User: The target is a cytosolic protein from Borrelia: MHNKDTVKFIKNLENARERYFNLIEKVQNNKYWLPVFTNVCSYNDVKKMYYDELNEVNKIAEAKIEKQILELILSK
The starting binder is a nanobody: EVQLVESGGGLVQPGGSLRLSCAASGFTVSDYMMGWFRQAPGQEREFVAAIFRSEGKTDYSDSAEGRFTISRDNAKNTVYLQMNSLKPEDTGVYFCARLPSFRYIDSAGVWGQGTQVTVSS

The two are predicted to dock like this:
Amino acid sequence: MHNKDTVKFIKNLENARERYFNLIEKVQNNKYWLPVFTNVCSYNDVKKMYYDELNEVNKIAEAKIEKQILELILSK
Amino acid sequence: EVQLVESGGGLVQPGGSLRLSCAASGFTVSDYMMGWFRQAPGQEREFVAAIFRSEGKTDYSDSAEGRFTISRDNAKNTVYLQMNSLKPEDTGVYFCARLPSFRYIDSAGVWGQGTQVTVSS
Repeated sequence: MHNKDTVKFIKNLENARERYFNLIEKVQNNKYWLPVFTNVCSYNDVKKMYYDELNEVNKIAEAKIEKQILELILSK
Repeated sequence: EVQLVESGGGLVQPGGSLRLSCAASGFTVSDYMMGWFRQAPGQEREFVAAIFRSEGKTDYSDSAEGRFTISRDNAKNTVYLQMNSLKPEDTGVYFCARLPSFRYIDSAGVWGQGTQVTVSS
């Protein structure tokens, strides 16, 4: 199905992808920096974490980014 | 290649239930944020539900919260929308969507063709 709202929605998707890809590209694969960049925890917190804790805060960080992308898609 | 196919729509009485299915091909559903949207005649397409990559986290519109449940079956590469306590205002065409991912460069949004849901007495 194709209509005016579908075209606008796709454009919003592409803008959201471009914005977030450009903003976090350097940090997206850094397990220490991604949770800090997303305000899940502090730098000092991450430096003291064991592997399991680090994985958990990274899952939370990813969910926060996905929520923000969804909110951008849904705005206008 | 990349394709989403919705099914499970139909005519149902108010208070009834339906389960919509979204079979995906050309990609793995667990790698992406997936969503359900709906469009009634003369209305803009509106958000219903989303399921995130991380471990069953979900989000719902105010109208869907408490009545609808989005889920996925990774073995079948399929996303579902369980709709309970259906109301006439839920009538519309329901679309499955693959939403952008910050982890995959080739992650343009993808829509299915839609499945009609009609809630009428």
Where do they meet?

Reply: All structures and binding effects here come from computational prediction, not laboratory measurement. Numbering is sequential along each chain, without an antibody scheme. The binder's CDR2 loop lies along the target helix spanning K59 to L74, framework residues cover target L70 and L74, and CDR3 reaches from target F9 and I73 across to Q28.

User: Is the first step, L99G, expected to keep, gain or lose binding?

Reply: It is likely to lose binding. In CDR3, L99 rests against target F9 and I73. Glycine leaves no reliable binding pose, plausibly because it removes hydrophobic packing and loosens the loop.

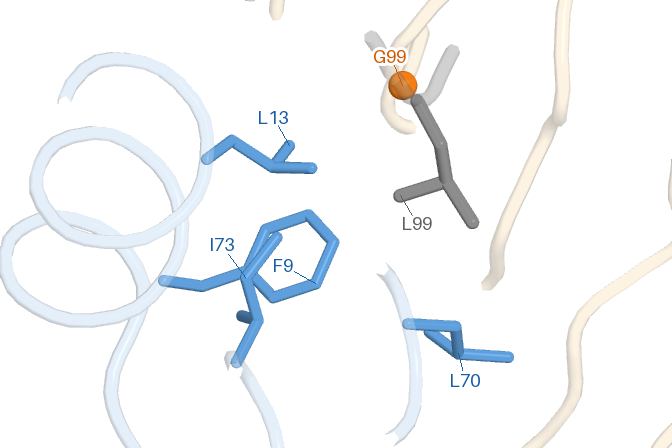
L99G is shown with target F9, L13, L70 and I73, with the old side chain gray, the new residue orange and target residues blue. The close-ups each come from a single predicted structure, whose polar contacts are dashed; the text goes by what most predictions agree on, which may be fewer bonds.

User: Should I expect I105M to boost binding?

Reply: No, expect little change. This CDR3 position keeps its backbone hydrogen bond to target R17, and methionine adds packing against target R17, F21 and I24. Lost contacts with target F9 and Q28 may offset that.

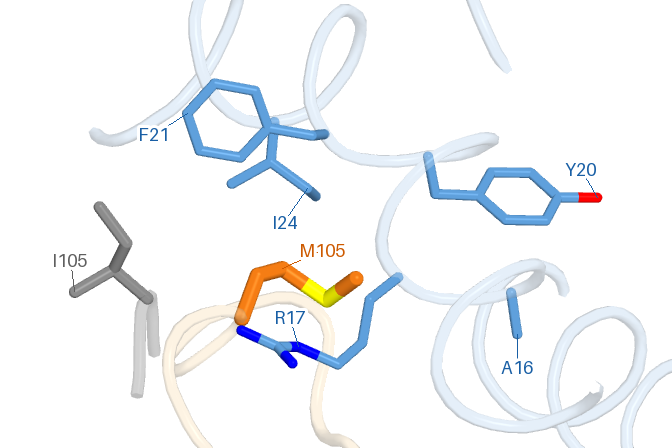
I105M is shown with target R17, F21 and I24.

User: Does I105Y with A108R weaken or strengthen the association?

Reply: It is predicted to do neither. The bond to target R17 disappears, and neither new CDR3 residue holds a steady contact, suggesting that bond is dispensable.

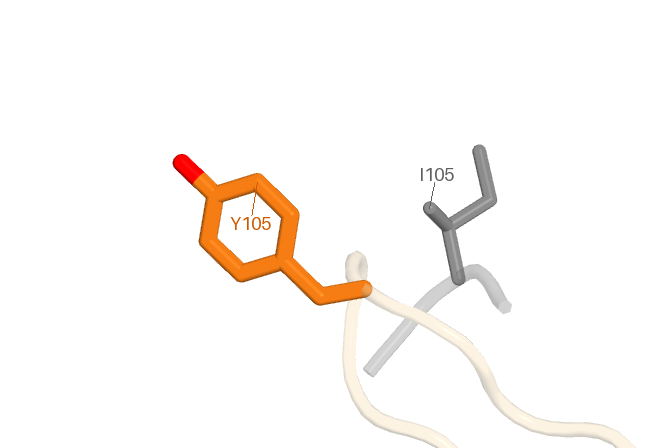
I105Y is shown with the old binder overlaid on the new pose and no target residue close enough to draw.

User: Does D59Y keep, gain or lose binding?

Reply: It likely keeps it. In CDR2, D59 forms a salt bridge with target K67 and touches target L70. Tyrosine lies against both, perhaps replacing the charge pairing with packing.

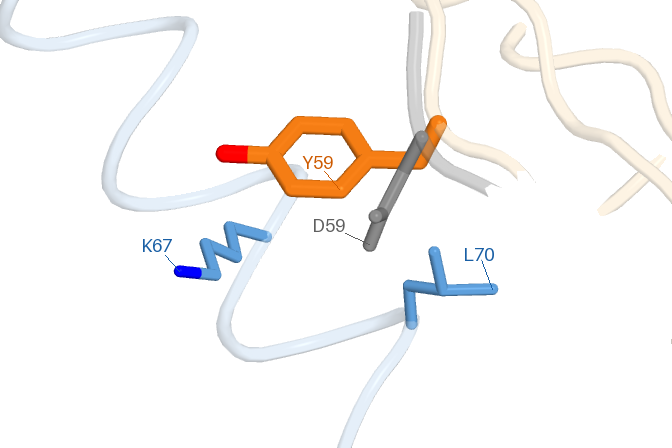
D59Y is shown with target K67 and L70.

User: Should F52Y boost binding?

Reply: No, expect a decline. In CDR2, F52 nestles against target E66, K67 and L70, whereas the variant cannot be placed with confidence. Tyrosine adds only a hydroxyl, which may be crowded or costly to bury here.

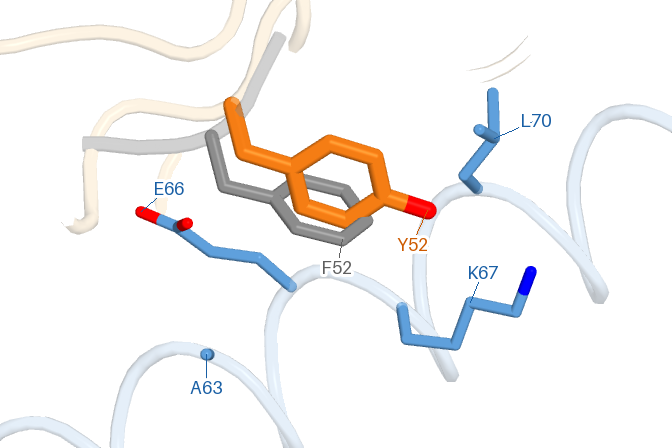
F52Y is shown with target A63, E66, K67 and L70.

User: Does F102G weaken or strengthen the association?

Reply: It is predicted to weaken it. The CDR3 ring sits among target I24, Q28, E62 and I65, bridging two helical stretches. Without it the pose is uncertain, consistent with losing an anchor.

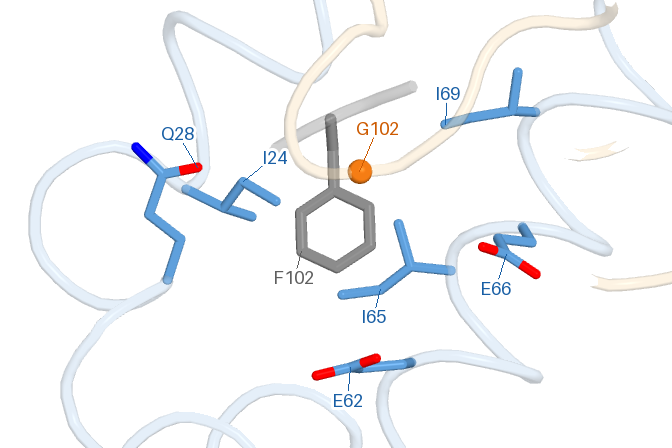
F102G is overlaid on the earlier pose, with target I24, Q28, E62 and I65.

User: Is P100V expected to keep, gain or lose binding?

Reply: It is likely to lose binding. In CDR3, P100 touches target L13 and I73. Valine is also hydrophobic yet yields no dependable pose, so proline's backbone constraint may matter.

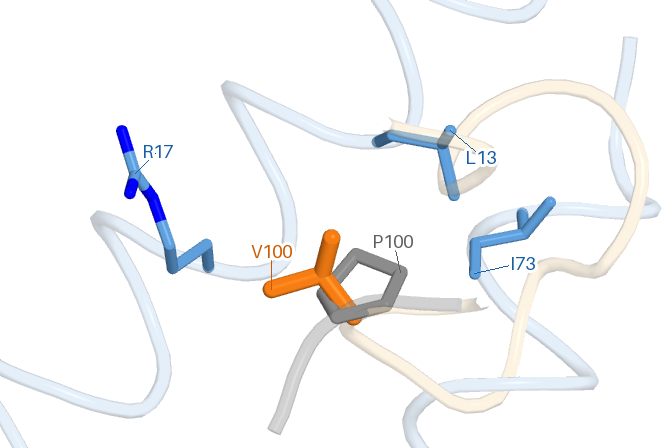
P100V is overlaid on the earlier pose, with target L13, R17 and I73.

User: Should I expect a boost from F52L with S54D?

Reply: No, expect a decline. The pose becomes uncertain. Leucine removes the ring against target E66, K67 and L70, while aspartate puts negative charge where binder S54 grazes target E66. Either CDR2 edit could be responsible.

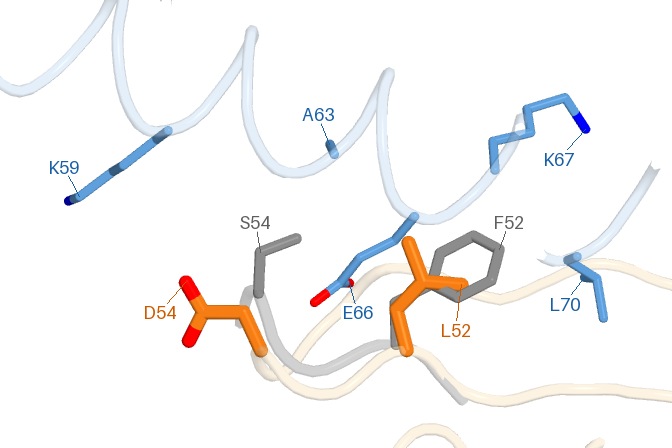
F52L and S54D are shown with target K59, A63, E66, K67 and L70.

User: Does F102K weaken or strengthen the association?

Reply: It weakens it in the prediction. Lysine could in principle pair with target E62, but no convincing pose emerges. It probably cannot replace the ring's broad contact with target I24 and I65. The start remains the running best.

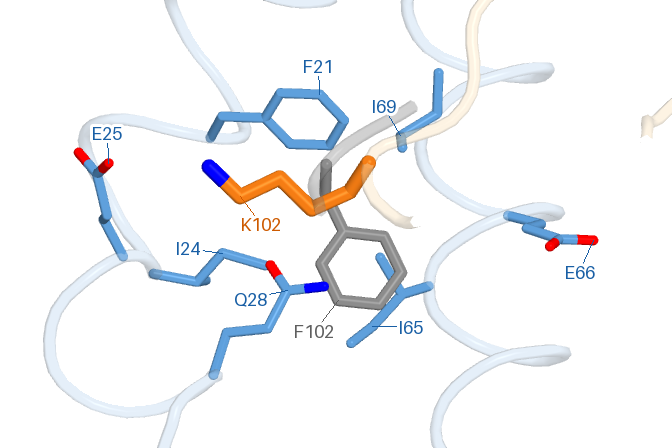
F102K is shown with target I24, E25, Q28, I65 and E66.

User: Does K57F keep, gain or lose binding?

Reply: It likely gains a great deal, and becomes the running best. In CDR2, K57 touches only target A63, while phenylalanine covers target K59, I60 and A63. The ring plausibly suits this nonpolar patch, which includes the target lysine's carbon chain. The pose also shifts: binder F52 reaches target A63 and binder S54 gains a backbone hydrogen bond with target E62, while binder R103 loses its salt bridge to that glutamate.

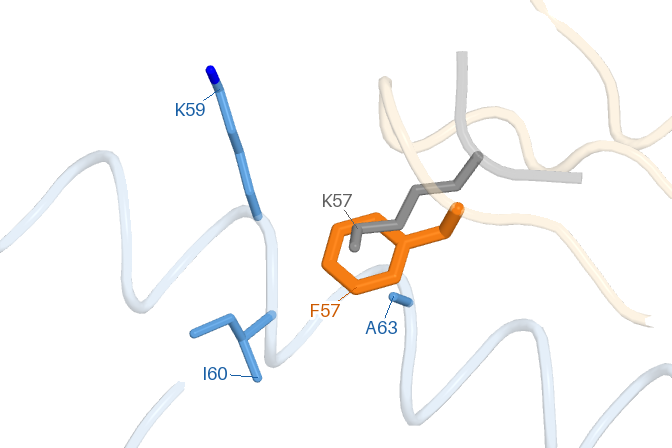
K57F is shown with target K59, I60 and A63.

User: With K57F carried forward, should F102L plus R103Y boost binding?

Reply: No, expect a decline. Leucine retains target E62 and I65 but loses the ring's contacts with target I24, Q28, L34 and E66. Tyrosine leans on target Q28, giving up arginine's hydrogen bonds to that residue's backbone and to target N29. Both losses could contribute.

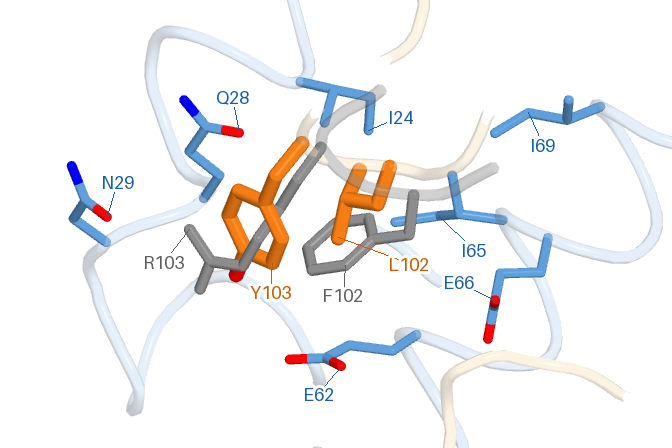
F102L and R103Y are shown with target I24, Q28, N29, E62 and I65.

User: Does L99F weaken or strengthen the association?

Reply: It is predicted to weaken it. Phenylalanine keeps target I73 but trades target F9 for L70. The pose shifts, and binder P100 leaves target F9 and I10. Together with L99G, this suggests a space sized for leucine.

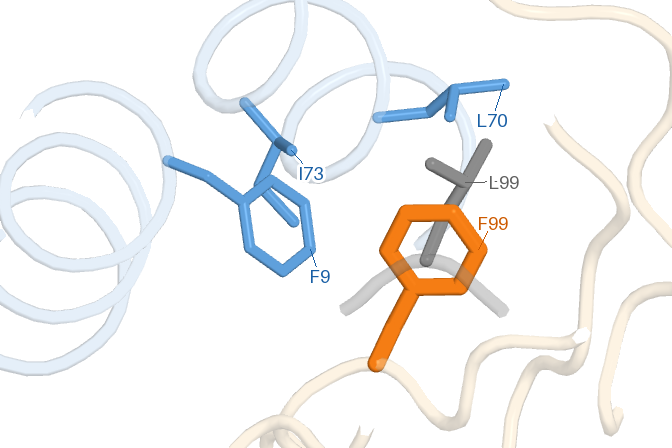
L99F is shown with target F9, L70 and I73.

User: Is F52S with L99F expected to keep, gain or lose binding?

Reply: It is likely to lose a great deal. No trustworthy pose remains. Since L99F alone costs less, replacing the ring against target A63, E66, K67 and L70 with small, polar serine probably adds to the damage.

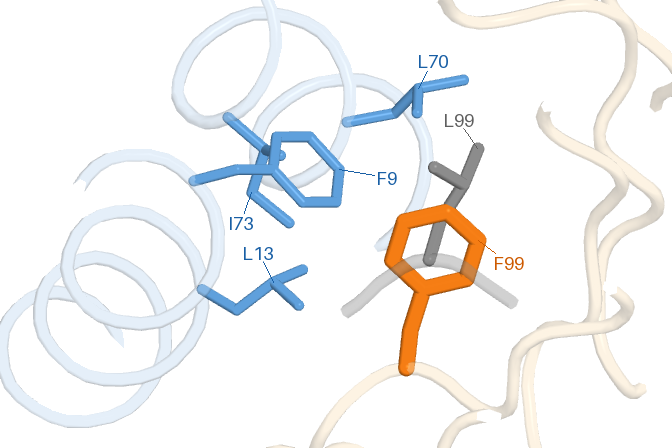
L99F is shown with target F9, L13, L70 and I73.

User: Should I expect A108E with G109I to boost binding?

Reply: Yes, a boost is likely, and both CDR3 edits join the running best. Binder A108 grazes target T6, and binder G109 skims target T6, V7 and F9. Afterward, glutamate has no steady contact and isoleucine only brushes target I73. Elsewhere, binder M33 and F102 gain contacts with target E66, while binder R53 loses its salt bridge to target E62. These contacts do not clearly explain the gain, and neither edit can be credited alone.

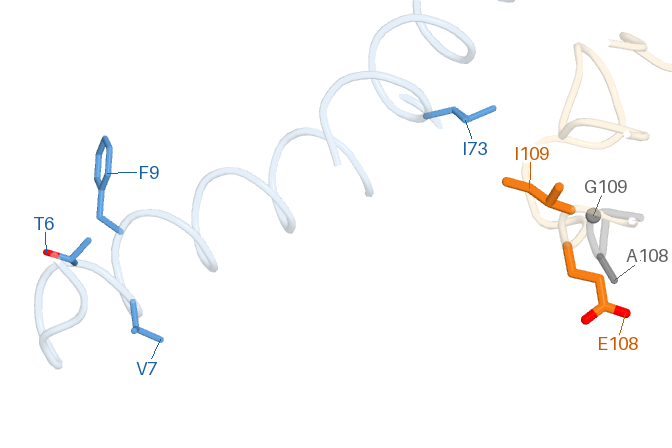
A108E and G109I are shown with target T6, V7, F9 and I73.

User: Does F52D with R53N weaken or strengthen the association?

Reply: It is predicted to weaken it greatly. Aspartate hardly reaches the patch the ring covers, and brings negative charge near target E66. Asparagine still hydrogen bonds to that glutamate, but the pose shifts and binder F37 and F47 lose target L74 and L70, respectively. Ring loss is a plausible cause, though this step does not isolate it.

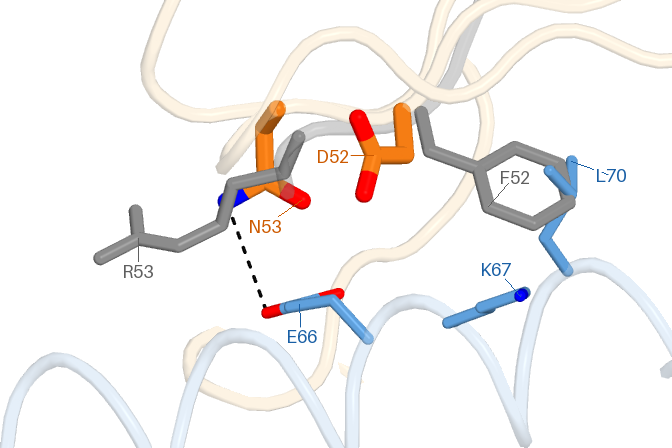
F52D and R53N are shown with target E66, K67 and L70, with the old binder overlaid on the new pose.

User: Does S54L keep, gain or lose binding?

Reply: It likely loses a great deal. In the running best, S54 fits against target E62 and A63 and makes backbone-mediated hydrogen bonds with target K59 and E66. Leucine touches target K59 and A63 without those bonds, and binder E55 and F57 lose their hold on target K59. Its bulk may disturb the seating of CDR2.

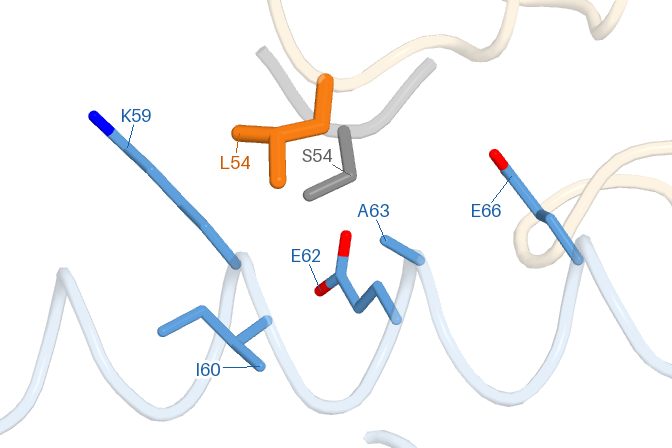
S54L is shown with target K59, I60, E62, A63 and E66.

User: Which design is best overall?

Reply: The one carrying K57F, A108E and G109I: EVQLVESGGGLVQPGGSLRLSCAASGFTVSDYMMGWFRQAPGQEREFVAAIFRSEGFTDYSDSAEGRFTISRDNAKNTVYLQMNSLKPEDTGVYFCARLPSFRYIDSEIVWGQGTQVTVSS
It is predicted to bind far better than the start, with moderate confidence in its interface.

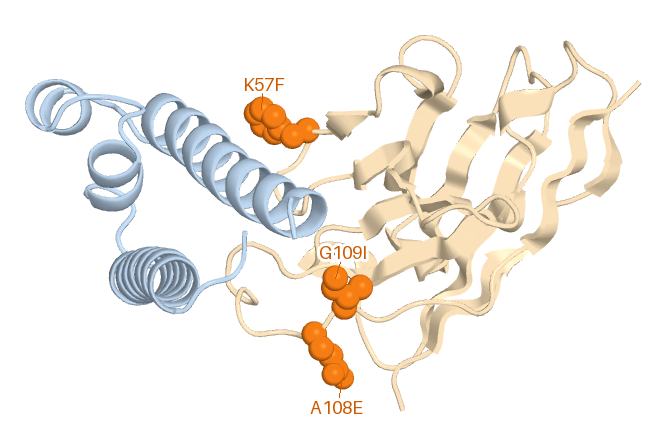
The final complex shows the target in pale blue and the binder in pale orange, with the K57F, A108E and G109I side chains as orange spheres.

User: What does this target want from a binder?

Reply: The predictions favor nonpolar coverage of its helices: binder F57 on target K59, I60 and A63, binder F52 on target A63, E66, K67 and L70, and binder F102 between target Q28 and I65. Around those rings, they favor a small polar serine at binder position 54, and binder L99 and P100 beside target I73. Binder E108 and I109 are favored as a pair, while binder positions 59 and 105 tolerate the substitutions tried.

In the binder, the predictions argue against shrinking F52 or F102 or making them polar, resizing L99, replacing P100 with valine, and adding bulk at S54.